Redesigning an antibody Fv against the HPr protein of Coprococcus catus

The target is an HPr family phosphocarrier protein from the bacterium Coprococcus catus. Proteins of this family relay phosphate during bacterial sugar uptake, and they carry it on a histidine.

Target sequence: MISAQVTIHTPHGLHLRPAGELAEEALKYRCRVSLAHGDKEISAKSLLGILSLCIRQDTEITVVCDGMDEQEALEGMVQFIEHL

The binder is an antibody Fv, a heavy and a light variable domain. Its residues carry the prefix H: or L:, while target residues are always called target residues. Numbering simply runs along each chain from its first residue, not by an antibody scheme.

Starting design: VH: DVQLQESGPSLVKPSQTLSLTCSVTGDISEDFLVSWIRKFPGNRLEYMGYVVSEDAAFYNPSLKSRISITRDTSKNQYYLDLNSVTTEDTATYYCANVLLDYWGQGTLVTVSA VL: DIVLTQSPATLSVTPGNSVSLSCRASQSVDKYLHWYQQKSHESPRLLIKYASTRLSGIPSRFSGSGSGTDFTLSINSVETEDFGMYFCQQSYDDVFTFGGGTKLEIK

Predicted structure:
Amino acid sequence: MISAQVTIHTPHGLHLRPAGELAEEALKYRCRVSLAHGDKEISAKSLLGILSLCIRQDTEITVVCDGMDEQEALEGMVQFIEHL
Amino acid sequence: DVQLQESGPSLVKPSQTLSLTCSVTGDISEDFLVSWIRKFPGNRLEYMGYVVSEDAAFYNPSLKSRISITRDTSKNQYYLDLNSVTTEDTATYYCANVLLDYWGQGTLVTVSA
Amino acid sequence: DIVLTQSPATLSVTPGNSVSLSCRASQSVDKYLHWYQQKSHESPRLLIKYASTRLSGIPSRFSGSGSGTDFTLSINSVETEDFGMYFCQQSYDDVFTFGGGTKLEIK
């Protein structure tokens, strides 16, 4: 299990479009991919989960990857989020 | 397959609150989110918003001070409240999933004194 | 708001002929442009999502193209059941907006 912190820069945070793009990226990996903010941690593969975090612009979140391809997943997710 | 059905009053007086219910049946995925859309006379469509949870919803800024969208997941029902209506709120109201590929049949609401 | 301008407002066509419907966005919506058909007294029906992806069950005579600001819905060999209204809609921004529509009618 590995993790990294990233900041969400999209103008309206993780609203419907970027949340959907993020979920599609997470689905490329076999391991568990989670997002954490505050006292919540949800699956990054769940659109409803991502939206329920209510992430605003310039909010720092934690990406957590746990499984066989966790290194590739973390690198991919961090790079994807940075270029949303 | 998923079915959506709008229900509520067909006539509302100005300054009152328009309240509608969307009932959802069928094979509902965990990521199923409901939106409200309205179609004005003259074929103009306006997206109203969607609801995720009691504390998470998106509202069209044009309606933000007047609109509330809520859900009861135990009943698979979604609710639209539009406050302080005027005759300009006369429209056919639809509920749909957030991807807008499943639509209800629509319900015409007339706002008239 | 992102304004979608559809043209023409009305297309008159003889069944068997092909048509193209235009949707222009006031700013880039990338691939996040969708096409709907609405017949009289029916709800909108999604035909094409993400500019060019046809939904399951939609006849292959329907196709979409474009990206950014200029999008086209093409209908090859129009059939009588195709007459009705066609709307584009963008989902790039959470304030989804729709075009004014193109009416496809029999010539």

All structures and all verdicts on binding below are computed; none has been measured in a laboratory.

The site poses a mixed chemical problem. Its middle is greasy: target Leu16 lies on one helix, and target Leu47, Leu48 and Leu51 lie on another. Around them sit polar and charged groups: target His12 and His15 in a loop, Arg17 and Glu21 on the first helix, and Ser46 just before the second. A binder has to cover the leucines with nonpolar surface and still satisfy the polar rim. In the starting model the heavy chain does most of the first job, with H:Leu33, H:Val52 and H:Val98 on the leucines, while H:Asp31 hydrogen-bonds to target Ser46 and to the backbone of target Leu48. The light chain works mainly along the first helix and the histidine loop, through L:Tyr32, L:Tyr92, L:Asp94 and L:Phe96. Each mutant below starts from the best design so far, and its replacements stay only if that design is surpassed.

Mutant 1. The replacement is L:Asp94Pro, in the third light-chain loop. L:Asp94 hydrogen-bonds to target His15, packs against it, and makes a second hydrogen bond to the backbone of target Leu16. For the binder carrying L:Asp94Pro, the association with the target is predicted to be favored over the starting design, so proline is carried forward. It gives up both hydrogen bonds and rests against target His12 and His15 instead, while H:Asp31 now also packs on target Ser46. A compact, uncharged side chain may suit this spot beside the histidines better than a charged one.

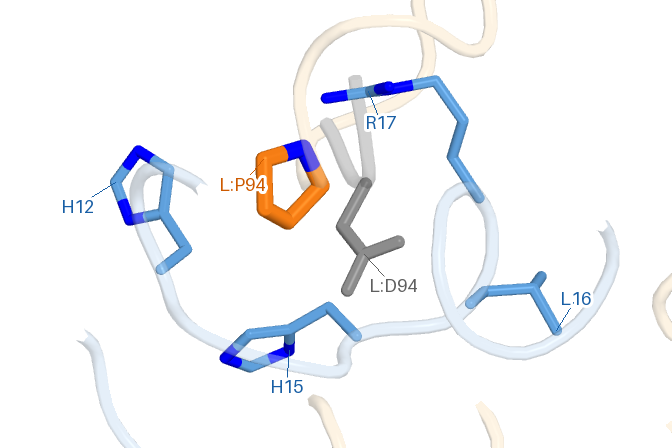
L:Asp94Pro beside target His12, His15, Leu16 and Arg17, with the old side chain in gray, the new one in orange and the target's residues in blue. Here and below, any dashes link polar atoms that lie close in one sampled model; the text follows the consensus of the predictions, so the two can differ.

Mutant 2. The replacement is L:Asp30Arg, in the first light-chain loop. L:Asp30 has no lasting contact with the target, though the charged pair of target Arg17 and Glu21 is within reach of a longer side chain. The L:Asp30Arg mutant is a keeper: it is predicted to bind the target better. The new arginine forms a salt bridge with target Glu21, but it also sits close to target Arg17, which has the same charge. The likely reading is that the attraction outweighs the repulsion here.

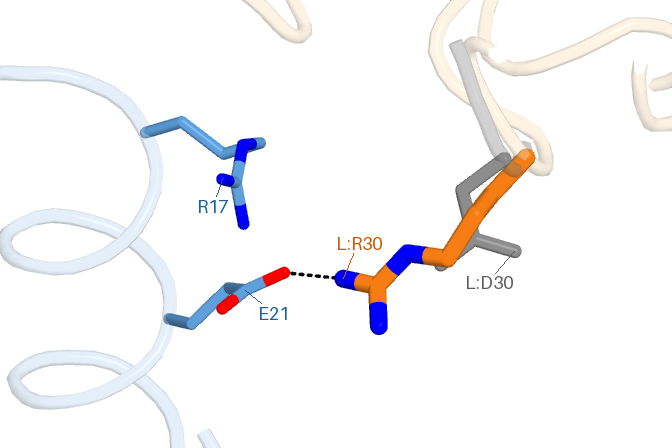
L:Asp30Arg near target Arg17 and Glu21.

Mutant 3. Two heavy-chain replacements come together: H:Ala56Ile in the second loop and H:Leu99Tyr in the third. H:Ala56 only grazes target Leu51, Ser52 and Cys54, whereas H:Leu99 packs on target Leu16. The form of the binder with H:Ala56Ile and H:Leu99Tyr is modelled to grip the target more tightly, and both replacements are kept. H:Ile56 now packs firmly on target Ser52 and Cys54, H:Tyr99 moves its contact to target Leu47, and H:Leu33 reaches target Leu47 as well. Larger side chains probably cover more of the nonpolar surface, but the pair was tested only as a pair, so neither member can claim the gain.

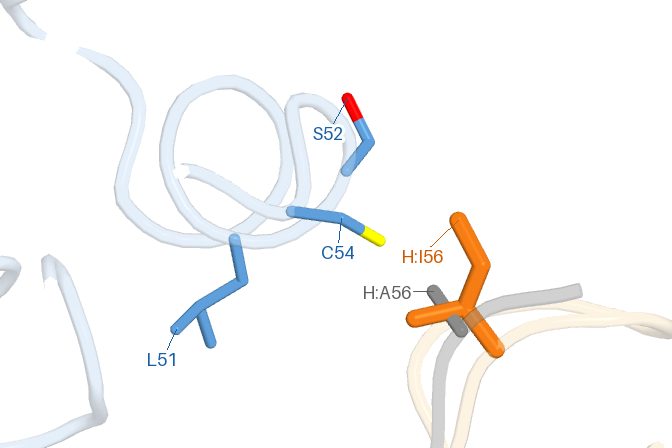
H:Ala56Ile near target Leu51, Ser52 and Cys54.

Mutant 4. The replacements are H:Val52Phe, in the second heavy-chain loop, and L:Phe96Leu, in the third light-chain loop. H:Val52 packs on target Leu51 and L:Phe96 on target Leu16, so both sites are already nonpolar and only size and shape change. Put simply, H:Val52Phe with L:Phe96Leu is predicted to make this binder stick to the target much less tightly. The best design so far stays as it was. The model cannot place this mutant reliably, so there are no new contacts to interpret and no way to divide the blame.

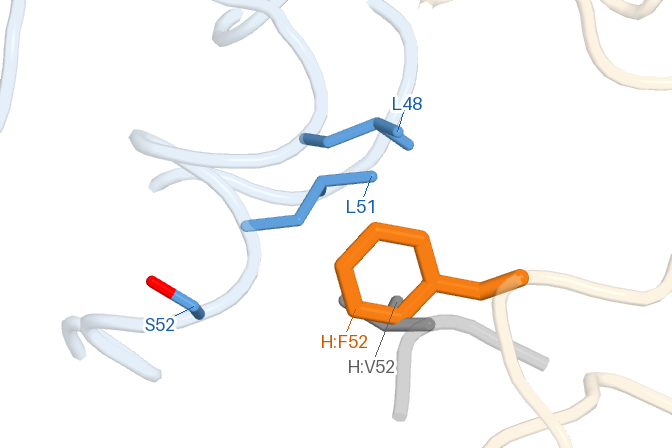
H:Val52Phe near target Leu48, Leu51 and Ser52.

Mutant 5. The replacement is H:Leu33Gly, in the first heavy-chain loop. H:Leu33 packs on target Leu47 and Leu48, in the greasy middle of the site. With H:Leu33Gly, the binder may well bind the target far less avidly, by the computed verdict, and leucine stays. Glycine holds nothing steadily, and the whole binder shifts. H:Asp31 gains a hydrogen bond to the backbone of target Leu47, H:Ile56 moves from target Cys54 to Leu51, and H:Tyr99 picks up target Gly20, but H:Val52 loses target Leu51 and L:Arg30 moves away from target Arg17. Glycine has no side chain to cover the leucines, which probably explains the loss.

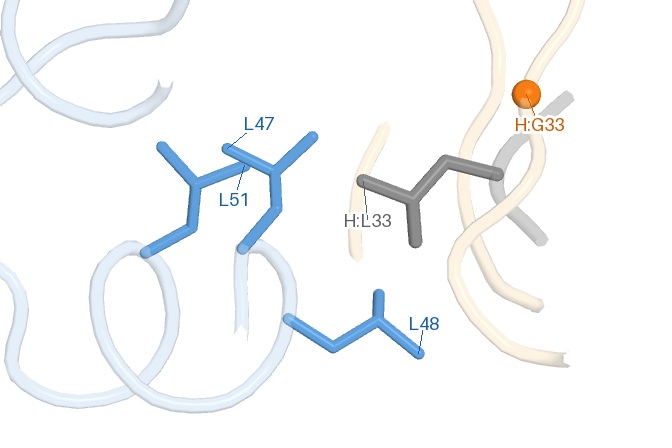
H:Leu33Gly near target Leu47, Leu48 and Leu51.

Mutant 6. The replacements are H:Tyr99Phe, in the third heavy-chain loop, and L:Tyr32Gly, in the first light-chain loop. H:Tyr99 packs on target Leu47. L:Tyr32 packs on target Arg17 and Glu21 and also hydrogen-bonds to target Glu21. Consider H:Tyr99Phe with L:Tyr32Gly. Relative to the best design so far, the predicted affinity of this binder for the target is greatly lowered, and both tyrosines remain. No trustworthy placement comes out of the model. The first replacement removes only a hydroxyl and the second a whole aromatic side chain, but the test does not separate them.

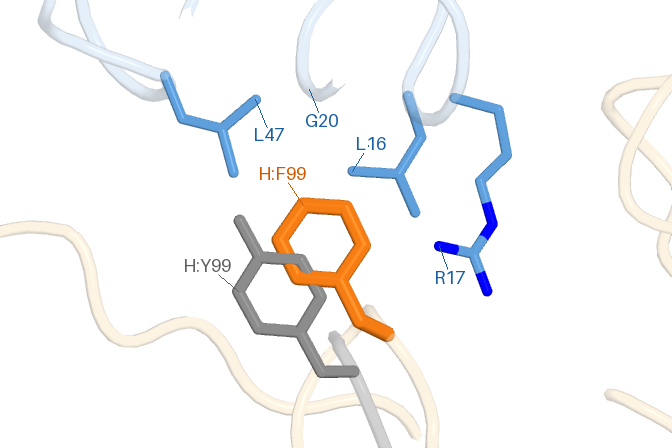
H:Tyr99Phe near target Leu16, Arg17, Gly20 and Leu47.

Mutant 7. H:Val52Phe appears again, now alongside H:Glu30Tyr in the first heavy-chain loop. H:Glu30 makes only a marginal contact with target Leu48, and H:Val52 packs on target Leu51. For the binder carrying H:Glu30Tyr and H:Val52Phe, the association with the target is predicted to be disfavored relative to the best design so far, and neither replacement is kept. H:Tyr30 is as marginal as the glutamate was, while H:Phe52 packs on target Leu48. H:Asp31 and H:Ile56 also gather on target Leu48, and H:Ile56 reaches target Leu51. In exchange, H:Asp31 loses its hydrogen bond to target Ser46, H:Leu33 loses target Leu47, and H:Ile56 loses target Cys54. Extra nonpolar contact may not repay the lost polar one, though the cause cannot be pinned on either replacement.

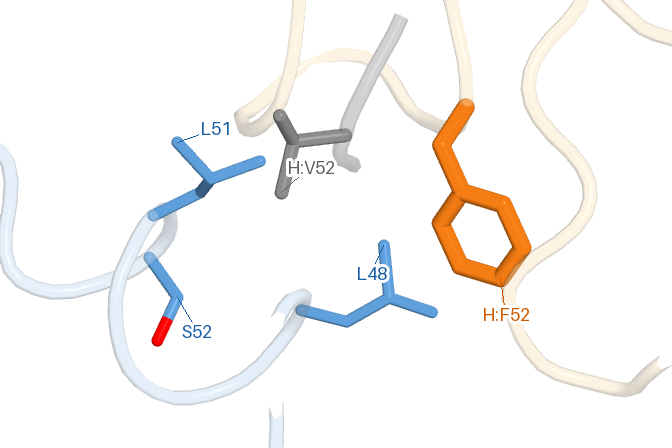
H:Val52Phe near target Leu48, Leu51 and Ser52.

Mutant 8. The replacement is L:Asp93Ser, in the third light-chain loop. L:Asp93 lies at the edge of the interface, just grazing target His12 and His15. The L:Asp93Ser mutant brings no gain and no loss: it is predicted to bind about as well as the best design so far, which is left unchanged. Serine still grazes target His15. A side chain with so little contact probably has little to contribute, charged or not.

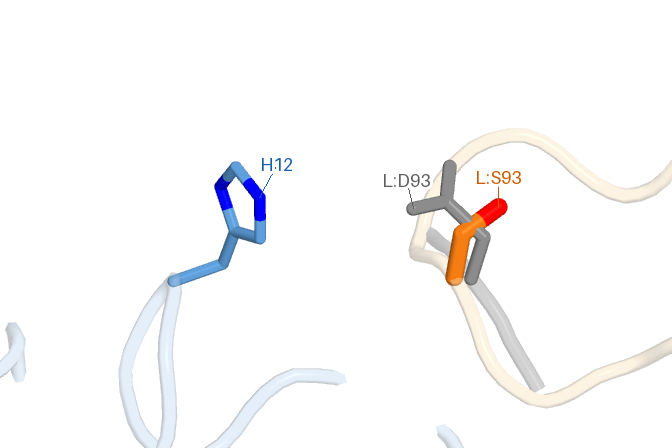
L:Asp93Ser near target His12.

Mutant 9. The replacements are H:Asp31Thr, in the first heavy-chain loop, and L:Phe96Glu, in the third light-chain loop. H:Asp31 hydrogen-bonds to target Ser46 and packs on it, and L:Phe96 packs on target Leu16. The form of the binder with H:Asp31Thr and L:Phe96Glu is modelled to grip the target far less tightly, so both are dropped. H:Thr31 merely grazes target Leu47. L:Glu96 does find an opposite charge, forming a salt bridge with target Arg17, but the binder shifts. H:Tyr99 gains target Gly20, L:Arg30 gains a hydrogen bond to the backbone of target Leu84, and L:Tyr50 gains target Glu21; H:Val52 and H:Ile56 lose target Leu51 and Cys54, and L:Arg30 leaves target Arg17. A new salt bridge evidently does not guarantee a better prediction when other contacts are disturbed.

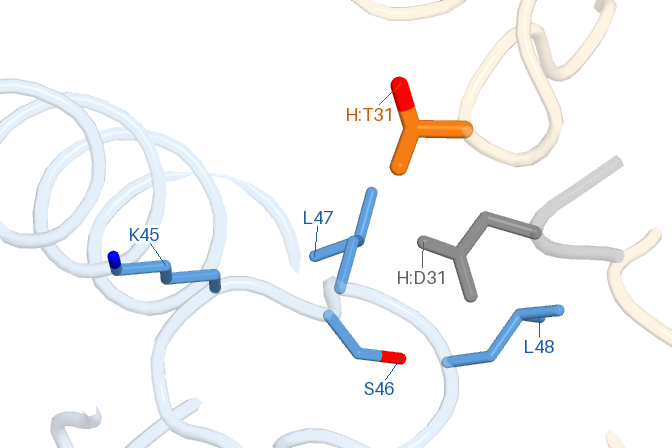
H:Asp31Thr near target Lys45, Ser46, Leu47 and Leu48.

Mutant 10. The replacement is H:Tyr50Phe, in the second heavy-chain loop, where H:Tyr50 packs on target Leu16. The ring stays and only the hydroxyl goes. Put simply, H:Tyr50Phe is predicted to make this binder stick to the target much less tightly, and tyrosine is retained. Phenylalanine still packs on target Leu16 and even adds target Leu51, so the contacts do not explain the drop. The lost polar hydroxyl is the one chemical difference, and it may matter in a way the contacts do not show.

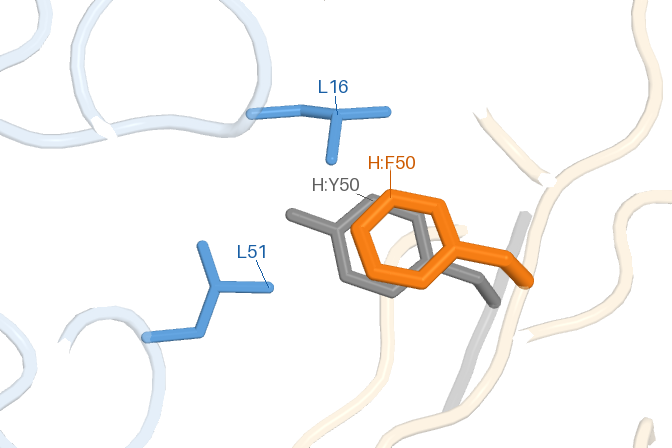
H:Tyr50Phe near target Leu16 and Leu51.

Mutant 11. The replacements are H:Tyr50Leu and H:Val98Tyr, the latter in the third heavy-chain loop. Both original residues pack on target Leu16, so this mutant moves the aromatic ring from one to the other. With H:Tyr50Leu and H:Val98Tyr, the binder may well bind the target far less avidly, according to the prediction, and both are rejected. The model gives no dependable placement, so the reason stays open and the two effects stay entangled.

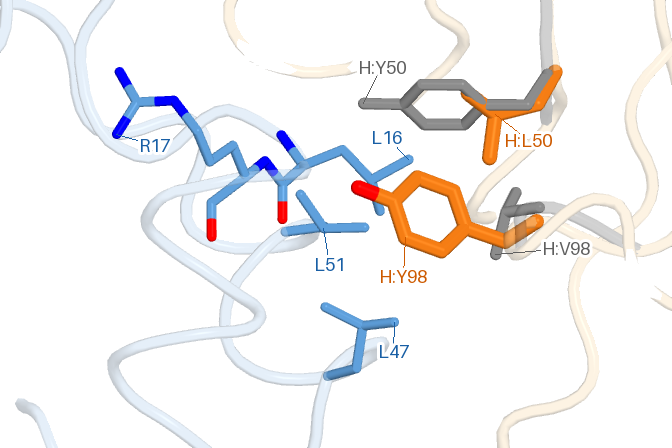
H:Val98Tyr and H:Tyr50Leu laid onto the earlier design's pose, near target Leu16, Arg17, Leu47 and Leu51.

Mutant 12. The replacement is H:Asp31Gly, made alone. The aspartate's hydrogen bond to target Ser46, and its packing there, are at stake. Consider H:Asp31Gly. Relative to the best design so far, the predicted affinity of this binder for the target is lowered, and aspartate stays. Glycine only grazes target Leu47 and Leu48. With no side chain, it cannot replace the polar contact with the serine, which is the likely cost.

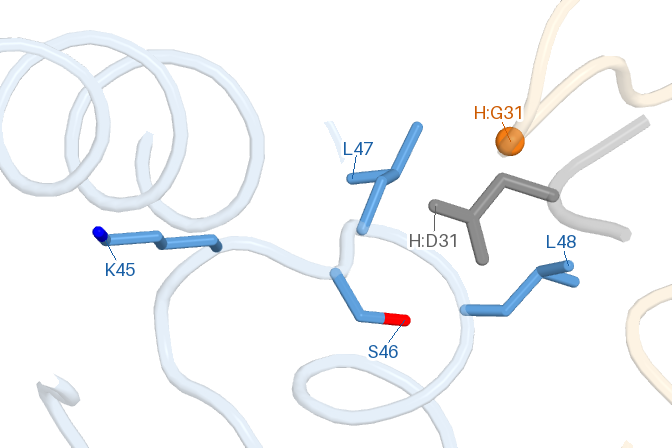
H:Asp31Gly near target Lys45, Ser46, Leu47 and Leu48.

Mutant 13. The same position now receives a long nonpolar side chain, H:Asp31Met, in place of the aspartate that holds target Ser46. For the binder carrying H:Asp31Met, the association with the target is predicted to be disfavored relative to the best design so far, and aspartate stays again. Methionine does pack on target Leu47, but the hydrogen bond to target Ser46 is gone. Nonpolar contact probably does not make up for lost polarity here.

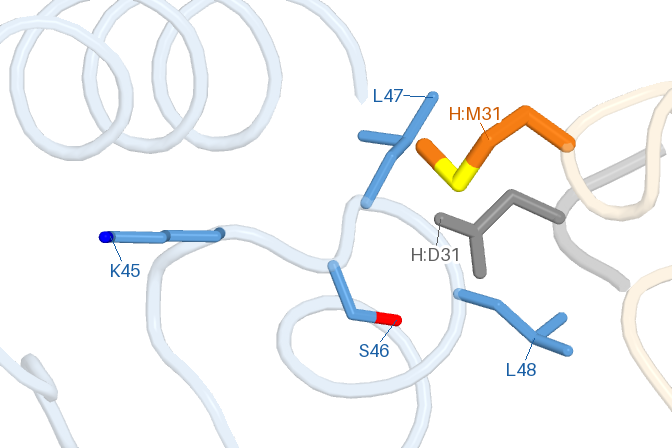
H:Asp31Met near target Lys45, Ser46, Leu47 and Leu48.

Mutant 14. The replacements are H:Ser29Asn, in the first heavy-chain loop, and L:Phe96Thr, in the third light-chain loop. H:Ser29 has no steady contact with the target, while L:Phe96 packs on target Leu16. The mutant with H:Ser29Asn and L:Phe96Thr is a keeper: it is predicted to bind the target better, and both replacements are carried forward. Neither new side chain holds the target steadily. The visible gain is elsewhere, in H:Asp31, which adds hydrogen bonds to the backbone of target Leu47 and Leu48. Those may account for the improvement, but the contacts do not show which replacement brings them about.

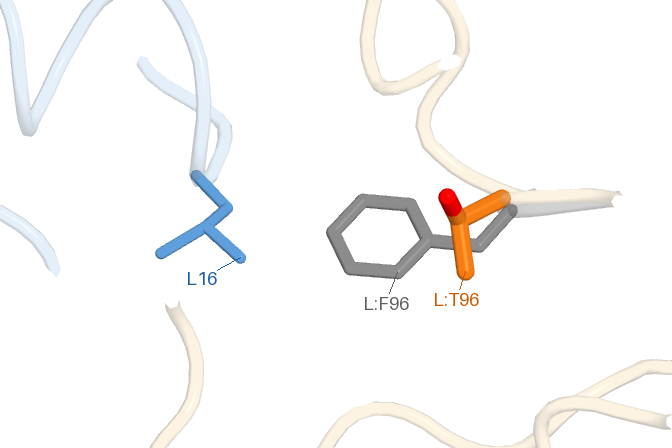
L:Phe96Thr near target Leu16.

Mutant 15. H:Tyr50Phe returns on the improved background, together with L:Arg30His. H:Tyr50 packs on target Leu16; L:Arg30 now has only the like-charged target Arg17 listed nearby. The form of the binder with H:Tyr50Phe and L:Arg30His is modelled to grip the target far less tightly, and neither is kept. H:Phe50 still packs on target Leu16, and L:His30 touches nothing steadily. L:Tyr92 gains target Pro11 and trades its backbone hydrogen bond to target Arg17 for one to target His15. H:Asp31 loses its bond to the backbone of target Leu48, and H:Leu33 loses target Leu47. The result agrees with the earlier test of H:Tyr50Phe alone, though the share due to histidine is unknown.

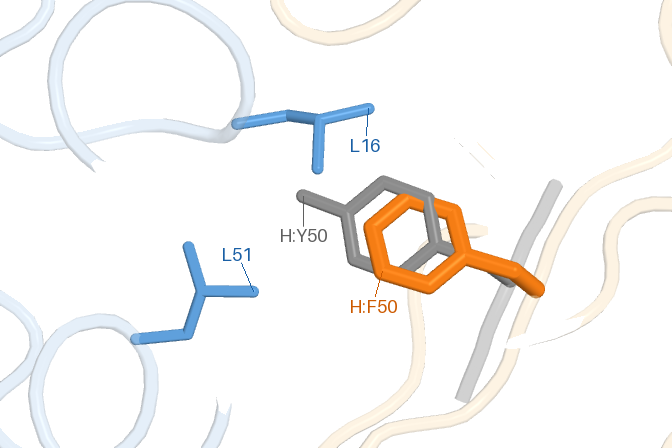
H:Tyr50Phe near target Leu16 and Leu51.

Mutant 16. The replacements are H:Tyr50Arg and H:Val52Pro, both in the second heavy-chain loop. H:Tyr50 packs on target Leu16, and H:Val52 on target Leu48 and Leu51. Put simply, H:Tyr50Arg with H:Val52Pro is predicted to make this binder stick to the target much less tightly, and the best design so far stands. The model offers no reliable placement. A charged side chain facing a leucine is a plausible problem, but the proline could be equally at fault.

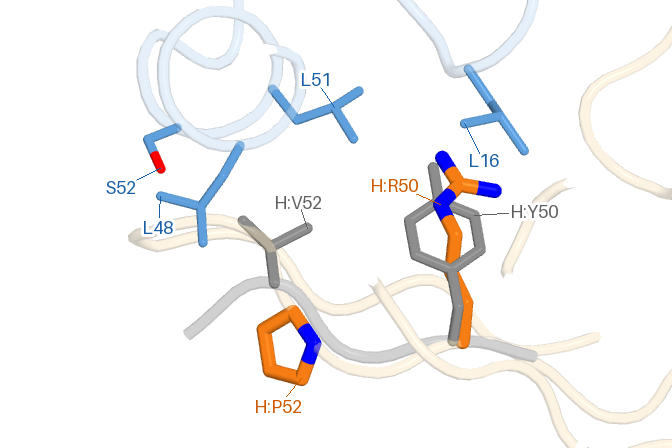
H:Tyr50Arg and H:Val52Pro laid onto the earlier design's pose, near target Leu16, Leu48, Leu51 and Ser52.

Mutant 17. The replacement is L:Pro94Ile, which swaps one nonpolar side chain for a bulkier one where proline packs on target His12 and His15. With L:Pro94Ile, the binder may well bind the target far less avidly, on the computed evidence, and proline stays. Isoleucine touches the same two histidines, so the contacts do not explain the result. Its extra bulk may fit poorly.

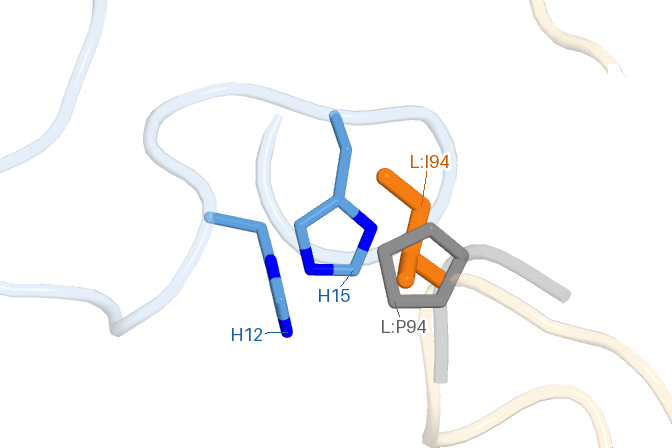
L:Pro94Ile near target His12 and His15.

Mutant 18. The replacements are H:Ile56Val, in the second heavy-chain loop, and L:Arg30Asp, which restores the original light-chain residue. H:Ile56 packs on target Ser52 and Cys54, and L:Arg30 sits near the like-charged target Arg17. Consider H:Ile56Val with L:Arg30Asp. Relative to the best design so far, the predicted affinity of this binder for the target is neither clearly raised nor lowered, so neither is adopted. Valine keeps target Cys54 but not Ser52, and L:Asp30 has no steady contact. Either both changes matter little, or they offset each other.

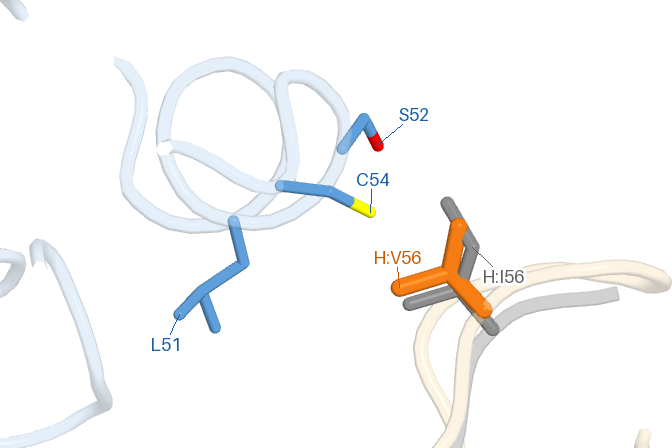
H:Ile56Val near target Leu51, Ser52 and Cys54.

The overall best is therefore the design from mutant 14. It carries L:Asp94Pro, L:Asp30Arg, H:Ala56Ile, H:Leu99Tyr, H:Ser29Asn and L:Phe96Thr, and it is predicted to bind far better than the starting design.

Final design: VH: DVQLQESGPSLVKPSQTLSLTCSVTGDINEDFLVSWIRKFPGNRLEYMGYVVSEDIAFYNPSLKSRISITRDTSKNQYYLDLNSVTTEDTATYYCANVYLDYWGQGTLVTVSA VL: DIVLTQSPATLSVTPGNSVSLSCRASQSVRKYLHWYQQKSHESPRLLIKYASTRLSGIPSRFSGSGSGTDFTLSINSVETEDFGMYFCQQSYDPVTTFGGGTKLEIK

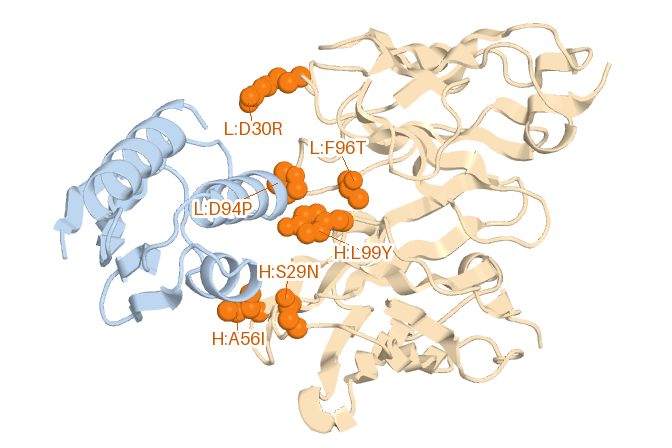
The whole final complex, with the target in pale blue, the binder in pale orange and the side chains that differ from the start as orange spheres.

What does this target want from a binder? The predictions favor a nonpolar heavy-chain center with a precise polar anchor beside it. H:Leu33 covers target Leu47, and emptying that position with glycine is costly. H:Asp31 is the anchor, bonding to target Ser46 and to the backbone of target Leu47 and Leu48; glycine and methionine each do worse alone, and threonine does worse in a pair. H:Tyr50 should stay tyrosine: even phenylalanine alone is predicted to be far worse. H:Val52 and H:Val98 sit on the leucines, and every mutant that changes them loses, though always with a partner change. At H:56 a mid-sized nonpolar side chain looks suitable, and at H:99 tyrosine does, with the same caution about pairs.

On the light chain, the predictions favor proline at L:94, over both a charged aspartate and a bulkier isoleucine. L:Tyr32 and L:Tyr92 hold target Arg17, and L:Tyr32 also holds Glu21; L:Tyr92 was never varied, and L:Tyr32 only in a pair. Arginine at L:30 helps when introduced, but its later value is uncertain. L:96 need not touch the target at all, since threonine belongs to the best design, while L:93 tolerates change. Above all, avoid trading the aspartate anchor for grease, and do not count a new contact as a gain until the rest of the interface is seen to hold.